A nanobody against a putative transcriptional regulator from Listeriaceae

The binder covers a mostly helical patch of its target, a putative transcriptional regulator from Listeriaceae, where acidic side chains lie beside nonpolar ones. The binder is a 120-residue nanobody, and each chain is numbered sequentially, without antibody-specific numbering. The structures and binding effects described here may be plausible, but all are computed and none is measured.

Target: MQKRKIDFSCGADVTSSVIGGKWKLQILFRLMDKTIRFNEFRRLIPEITQRMLTLQLRELEEDGIVHREIYHQIPPKVEYSLTDLGESLIPLVRAMCDWGDINKNTIINNRTITKHTKEPSQL

Starting nanobody: DVQLVESGGGLVQAGGSLGLSCAASGTISNIRWAGWYRQAPGKQREMVATSYRHGLIIYADSAKGRFTISRDNAKNTVYLQMNSLKPEDTAVYYCNYFIKLAPGIFPDYWGQGTQVTVSS

Modelled complex:
Amino acid sequence: MQKRKIDFSCGADVTSSVIGGKWKLQILFRLMDKTIRFNEFRRLIPEITQRMLTLQLRELEEDGIVHREIYHQIPPKVEYSLTDLGESLIPLVRAMCDWGDINKNTIINNRTITKHTKEPSQL
Amino acid sequence: DVQLVESGGGLVQAGGSLGLSCAASGTISNIRWAGWYRQAPGKQREMVATSYRHGLIIYADSAKGRFTISRDNAKNTVYLQMNSLKPEDTAVYYCNYFIKLAPGIFPDYWGQGTQVTVSS
């Protein structure tokens, strides 16, 4: 069992710990509008591995952001939704997505220029 | 469109109590949270209390133990009971609703504000 940080220096440190990383923002973006089954996440975010998705959802559940509901039926159904605390993140997630949409091309162009201006290989 | 009407503000002596209410008019559904903010002259607006749709309630440290937020979903009304009032509670109090209108559309509604003045 991995221990996760509890010694935070500021509010930005807390927020980064809760929603940071490659996948959590995309997961939260999908959960803003509806309850989602585990396999639907795999379809909506095809790059994520099952192991990584499980880890991300577990961490969000541990942080009280995501609620996991298990329906004991055949076949078993597992659904995820935002908690009240998770819903309090909606304005932030929306703002982060809006910023990304607006600045996508600028960021792509900057990274392309950096790649082209990379120092040439040595002999 | 949604209109928010605050009431219950006024002048009260230190140690007294006031009850604020905020009624939402128009078509409103899918409330994600409702709450109260306040702004004293020359200060930034600050959260006082927020009530979320599944029962989570968060209070500012300055309000804990003295203020109680509650809701009447049938009347689309949120309340703030303020007890043990102090002069530093003097501010304009605003109610706030955050709702889901449609996929990806989450409007944030604010009232016009009601003055609360606490005399020493």

At the start, the binder's CDR1 places Arg32 by target Glu87, and Trp33 against Ser88 and Pro91. CDR2 gathers around target Asp84, with its Arg53 also reaching Glu87. CDR3 lays Phe98 and Phe106 on the nonpolar stretch formed by target Met32, Ile90 and Pro91, while its Lys100 and Gly104 hydrogen-bond to target Asp33. Each design adds substitutions to the running best, initially this starting nanobody, and is compared with it.

Design 1. With N30D in CDR1 and H54R in CDR2, the modelled interaction gets stronger. Binder residue 30 has no lasting contact in either form. His54 packs and hydrogen-bonds with target Asp84; Arg54 keeps the packing and backbone bond, forms salt bridges with Asp84 and Glu87, and hydrogen-bonds to the Leu82 backbone. A long, positive side chain suits this acidic pair and probably explains the gain, though it is not tested alone. Binder Arg53 and Lys100 lose some packing, but both substitutions enter the running best.

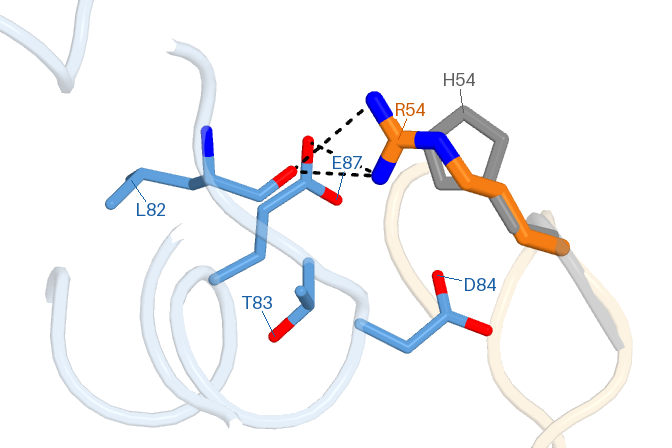
H54R beside target Leu82, Asp84 and Glu87, with the old side chain gray, the new one orange and target residues blue. Here and below, any dashes link polar atoms that lie close in one sampled model; the text follows the consensus of the predictions, so the two can differ.

Design 2. R32Y and W33F, both in CDR1, have a strongly negative predicted effect, and the binder can no longer be placed reliably. Arg32 in the running best packs against target Glu87 and forms a salt bridge with it, which neutral tyrosine cannot do. Phenylalanine also offers Ser88 and Pro91 a smaller ring than tryptophan. This design alone cannot separate the two changes.

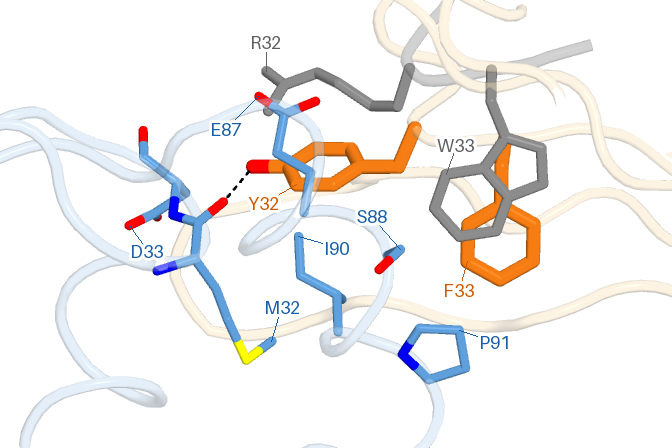
R32Y and W33F near target Glu87, Ser88 and Pro91.

Design 3. W33F by itself leaves the modelled interaction about the same. The smaller ring gives up target Ser88 but still rests on Pro91, so tryptophan's extra surface appears dispensable. This points to R32Y as the likely problem in design 2. The running best keeps Trp33.

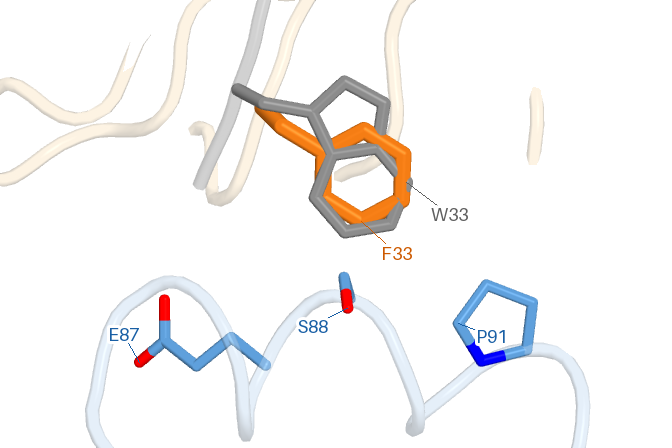
W33F with target Glu87, Ser88 and Pro91.

Design 4. Combining R32S, L56A and G104E, one in each CDR, makes the modelled interaction much weaker, with no dependable binding position. Serine cannot form the salt bridge to target Glu87, and alanine has little to replace Leu56's packing on Asp84 and Leu85. Glutamate at 104 would bring negative charge close to target Asp33. Any of these could contribute.

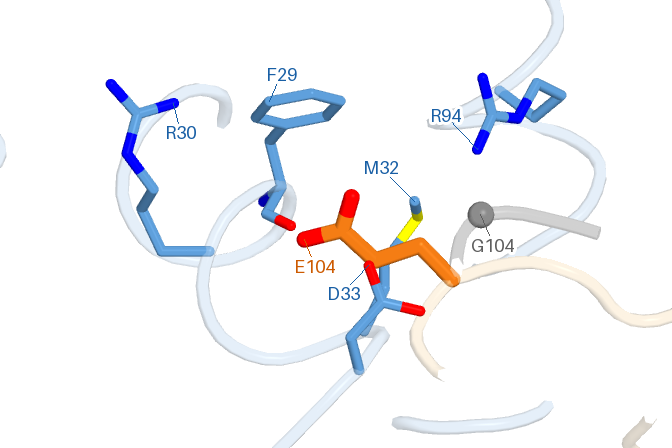
G104E laid onto the earlier design's pose, near target Phe29, Met32 and Asp33.

Design 5. For K100R and F106I in CDR3, the predicted effect is negative. Arg100 holds no steady contact, whereas lysine hydrogen-bonds to the backbone of target Asp33. Ile106 still touches Ile90 but loses Met32, and binder Phe98 comes away from Ile90. New packing of binder Trp33 on Glu87 and Pro103 on Asp33 does not compensate. Thinner coverage of the nonpolar stretch is a plausible cause, as is the lost hydrogen bond.

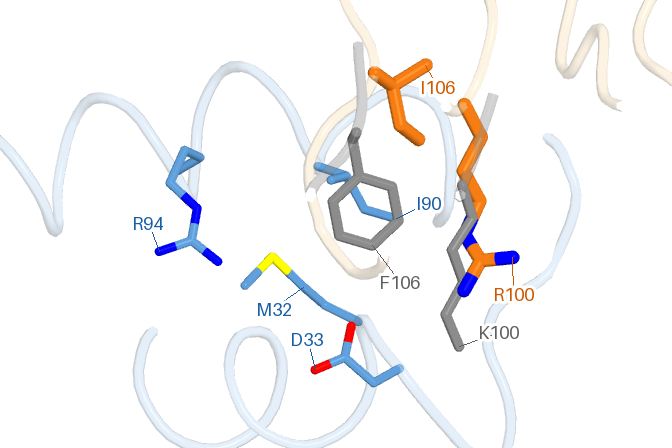
K100R and F106I with target Met32, Asp33 and Ile90.

Design 6. The modelled interaction becomes far weaker with G55N in CDR2 and G104L and F106L in CDR3, leaving the binder's placement uncertain. Both glycines hydrogen-bond through their backbones, Gly55 to target Asp84 and Gly104 to Asp33, and adding side chains might alter those loop shapes. Leucine at 106 stays nonpolar but lacks the broad ring that spans Met32 and Ile90. The individual effects are unresolved.

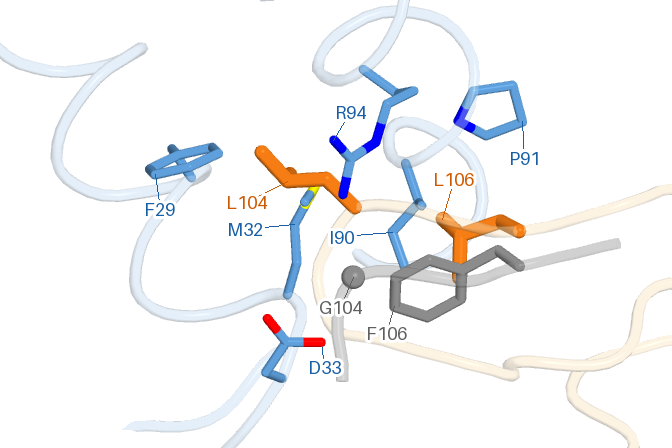
G104L and F106L laid onto the earlier design's pose, among target Phe29, Met32, Asp33 and Ile90.

Design 7. F98E, alone in CDR3, has a large negative predicted effect, and no convincing complex emerges. Phe98 lies on target Ile90 and Pro91. Neither side chain can pair with a carboxylate, so glutamate probably sacrifices hydrophobic packing and would pay a further cost for leaving water.

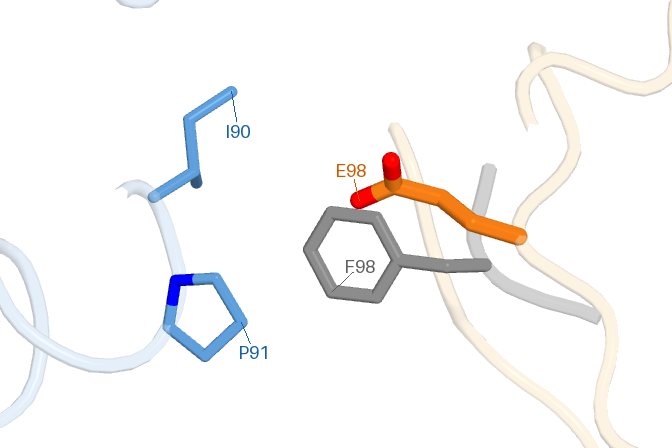
F98E laid onto the earlier design's pose, beside target Ile90 and Pro91.

Design 8. Under the single substitution F106D, the modelled interaction gets much weaker and the binding position is undefined. Short, charged aspartate is a poor replacement for a ring resting on target Met32 and Ile90. Together with design 7, this suggests that both CDR3 phenylalanines supply important nonpolar cover.

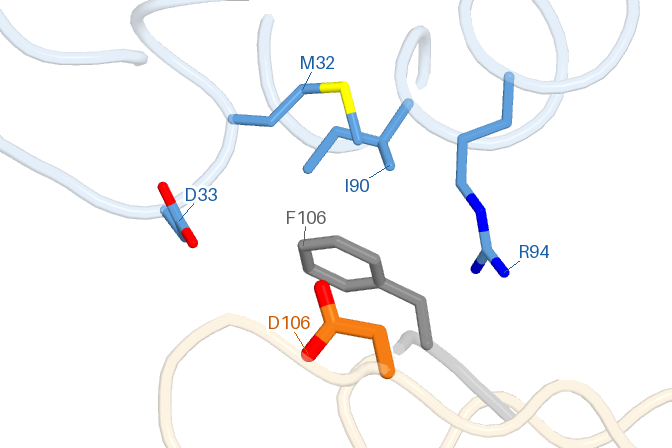
F106D with target Met32, Asp33, Ile90 and Arg94.

Design 9. R32D in CDR1, with Y52N and R54Y in CDR2, gives a sharply negative predicted effect and no trustworthy placement. Replacing both arginines removes their salt bridges to the target's Asp84 and Glu87, and the new aspartate could repel Glu87. Asparagine also lacks the ring with which Tyr52 covers Asp84 and Ser88. The losses cannot be apportioned.

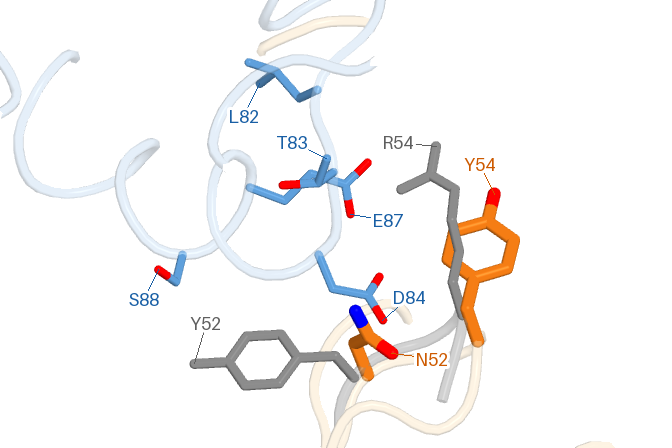
Y52N and R54Y laid onto the earlier design's pose, near target Asp84, Glu87 and Ser88.

Design 10. With Y52K and L56R in CDR2 and F106V in CDR3, the modelled interaction weakens greatly, and the binder finds no reliable position. The added positive charges might seem to suit target Asp84, but they replace residues that pack there, Tyr52 also against Ser88 and Leu56 also against Leu85. Valine may meanwhile be too short to bridge Met32 and Ile90.

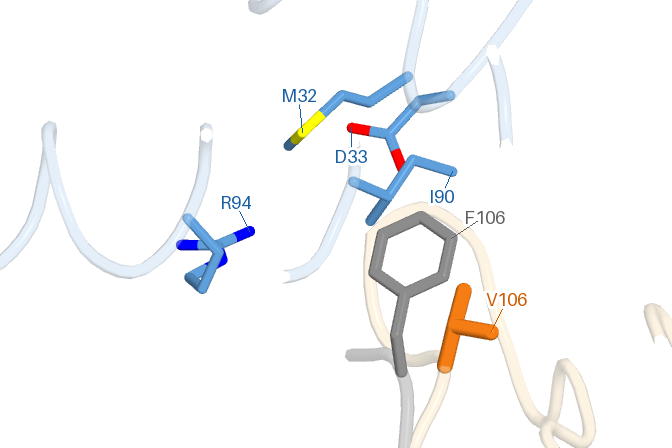
F106V laid onto the earlier design's pose, near target Met32 and Ile90.

Design 11. The predicted effect of R53Y in CDR2 and F106N in CDR3 is strongly negative, with the arrangement of the complex left in doubt. Tyrosine cannot keep Arg53's salt bridge to target Glu87, and asparagine brings a polar amide to Met32 and Ile90. The change at 106 might suffice, given design 8, so this says little about Arg53 itself.

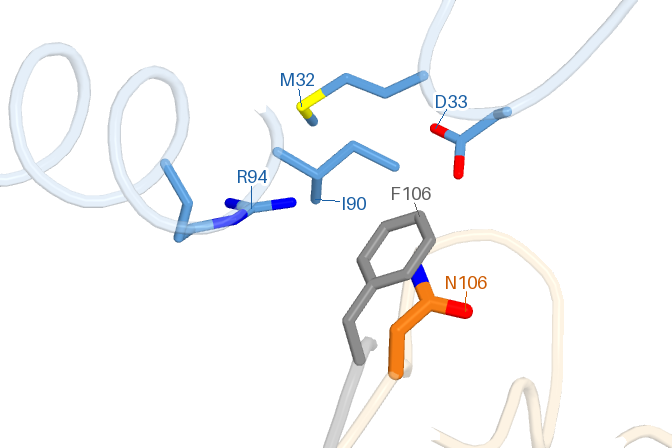
F106N laid onto the earlier design's pose, with target Met32, Ile90 and Arg94.

Design 12. Y52H in CDR2, plus A102T and G104Y in CDR3, leaves the modelled interaction much weaker and the binder without a settled position. Histidine offers target Asp84 and Ser88 a smaller, more polar ring. Ala102 only grazes target Asp33, while Gly104 bonds to it through the backbone. The old contacts do not reveal which substitution does the damage.

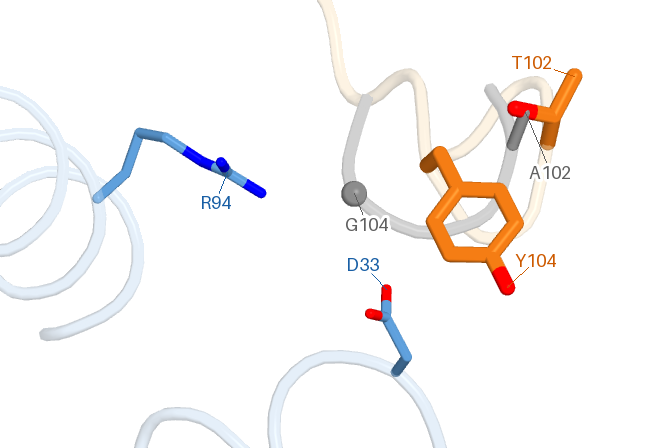
A102T and G104Y laid onto the earlier design's pose, near target Asp33 and Arg94.

Design 13. Y52G and R53E, neighbours in CDR2, have a heavily negative predicted effect, and no credible placement remains. Glycine removes the side chain that packs on target Asp84 and Ser88. Glutamate turns the attraction between Arg53 and target Glu87 into a likely repulsion. Either could unsettle the loop.

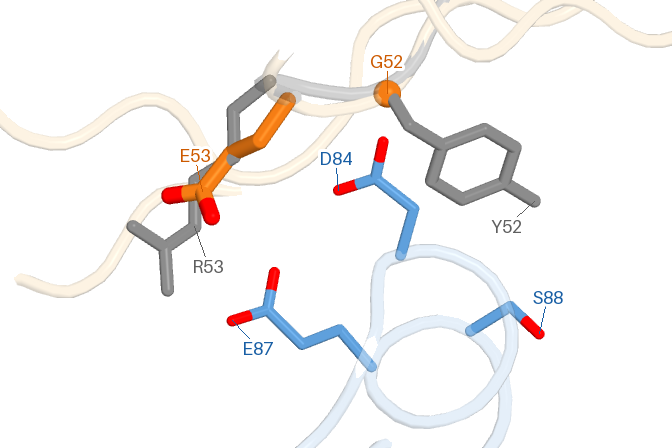
Y52G and R53E laid onto the earlier design's pose, with target Asp84, Glu87 and Ser88.

Design 14. When W33Y in CDR1 joins F98W and K100R in CDR3, the modelled interaction gets far weaker, with no dependable binding position. All three preserve chemical class, but shapes differ. Tryptophan may crowd target Ile90 and Pro91, tyrosine adds a hydroxyl near Ser88 and Pro91, and arginine may again miss the Asp33 backbone. These remain possibilities, since none is isolated.

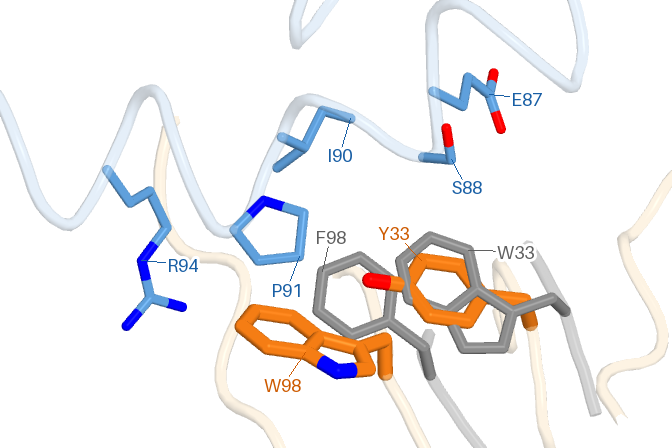
W33Y and F98W near target Ser88, Ile90 and Pro91.

Design 15. G104F, alone in CDR3, makes the modelled interaction stronger. Glycine's backbone hydrogen bond to target Asp33 gives way to a ring that packs against Phe29, Met32 and Asp33, and binder Lys100 gains a salt bridge to Asp33. The ring appears to cover nonpolar surface that glycine leaves open. Position 104 thus has room for bulk, so the earlier losses involving it may reflect other side-chain chemistry or the accompanying substitutions. Phe104 joins the running best.

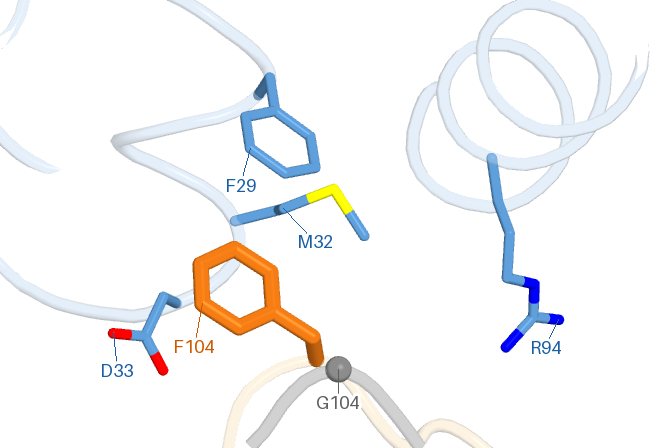
G104F with target Phe29, Met32 and Asp33.

Design 16. For Y52R alone in CDR2, the predicted effect is strongly negative, and the binder cannot be positioned with confidence. Tyr52 packs against target Asp84 and Ser88. Although arginine could in principle pair with Asp84, this position seems to need a ring's shape more than another positive charge, consistent with the earlier replacements here.

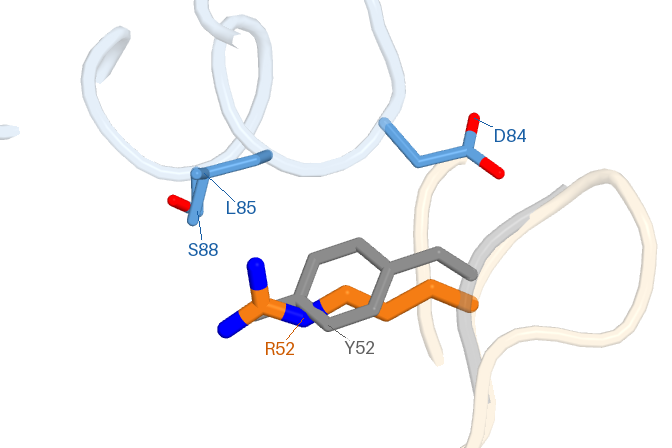
Y52R beside target Asp84, Leu85 and Ser88.

Design 17. S29T and W33F in CDR1, together with Y52F in CDR2, have a positive predicted effect. Binder residue 29 makes no lasting contact before or after. Phe33 retains target Pro91 and loses Ser88, as in design 3, while Phe52 preserves the packing on Asp84 and Ser88, suggesting that tyrosine's hydroxyl is unnecessary. Binder Lys100 loses its salt bridge to Asp33. These contacts do not explain the gain, and all three substitutions pass into the running best.

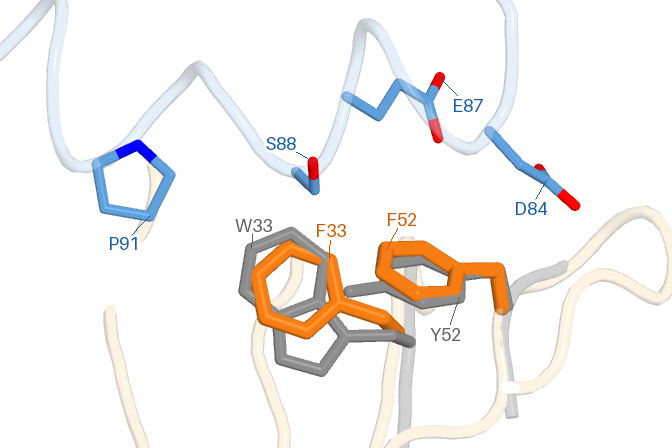
W33F and Y52F with target Asp84, Ser88 and Pro91.

Design 18. With R54I in CDR2 and F104K in CDR3, the modelled interaction gets much weaker and no reliable complex is found. Isoleucine cannot reproduce Arg54's salt bridges to target Asp84 and Glu87 or its hydrogen bond to the Leu82 backbone. Lysine might reach Asp33, but it lacks the ring that covers Phe29 and Met32. Both changes may contribute.

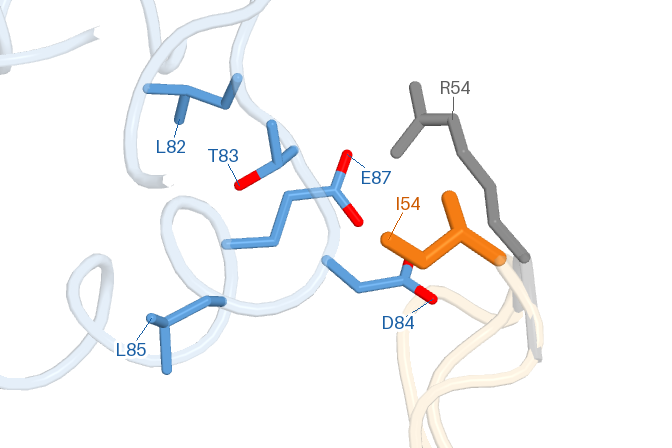
R54I laid onto the earlier design's pose, near target Leu82, Asp84 and Glu87.

The best overall is design 17, which carries S29T, N30D, W33F, Y52F, H54R and G104F. Its modelled interaction is much stronger than the starting nanobody's, and its interface is predicted with confidence.

Final nanobody: DVQLVESGGGLVQAGGSLGLSCAASGTITDIRFAGWYRQAPGKQREMVATSFRRGLIIYADSAKGRFTISRDNAKNTVYLQMNSLKPEDTAVYYCNYFIKLAPFIFPDYWGQGTQVTVSS

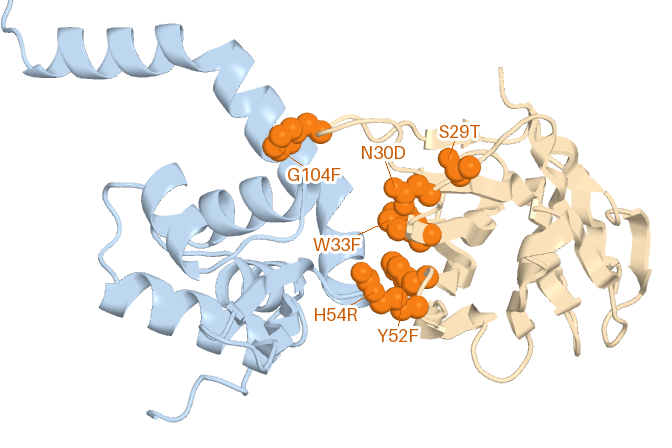
The whole final complex, with the target pale blue, the binder pale orange and the side chains that differ from the start as orange spheres.

On this target, the predictions favor positive charge facing Asp84 and Glu87, supplied by binder Arg32, Arg53 and Arg54, although the evidence for each comes from combined substitutions. Beside them, they favor a phenylalanine or tyrosine ring at binder position 52, against target Asp84 and Ser88. Binder Gly55 and Leu56 hold Asp84 through backbone hydrogen bonds, and Lys100 bonds to the target's Asp33 backbone; these are retained but never changed alone.

Over the nonpolar stretch, the predictions favor phenylalanines: binder Phe98 on target Ile90, Pro91 and Arg94, Phe104 on Phe29, Met32 and Asp33, and Phe106 on Met32 and Ile90, with a backbone hydrogen bond to Arg94. Binder position 33 can meet Pro91 with either phenylalanine or tryptophan. The clearest things to avoid are acidic residues at 98 or 106 and arginine at 52. With less certainty, the predictions also disfavor smaller side chains at 106 and removing or reversing the charges that face the target's acidic pair.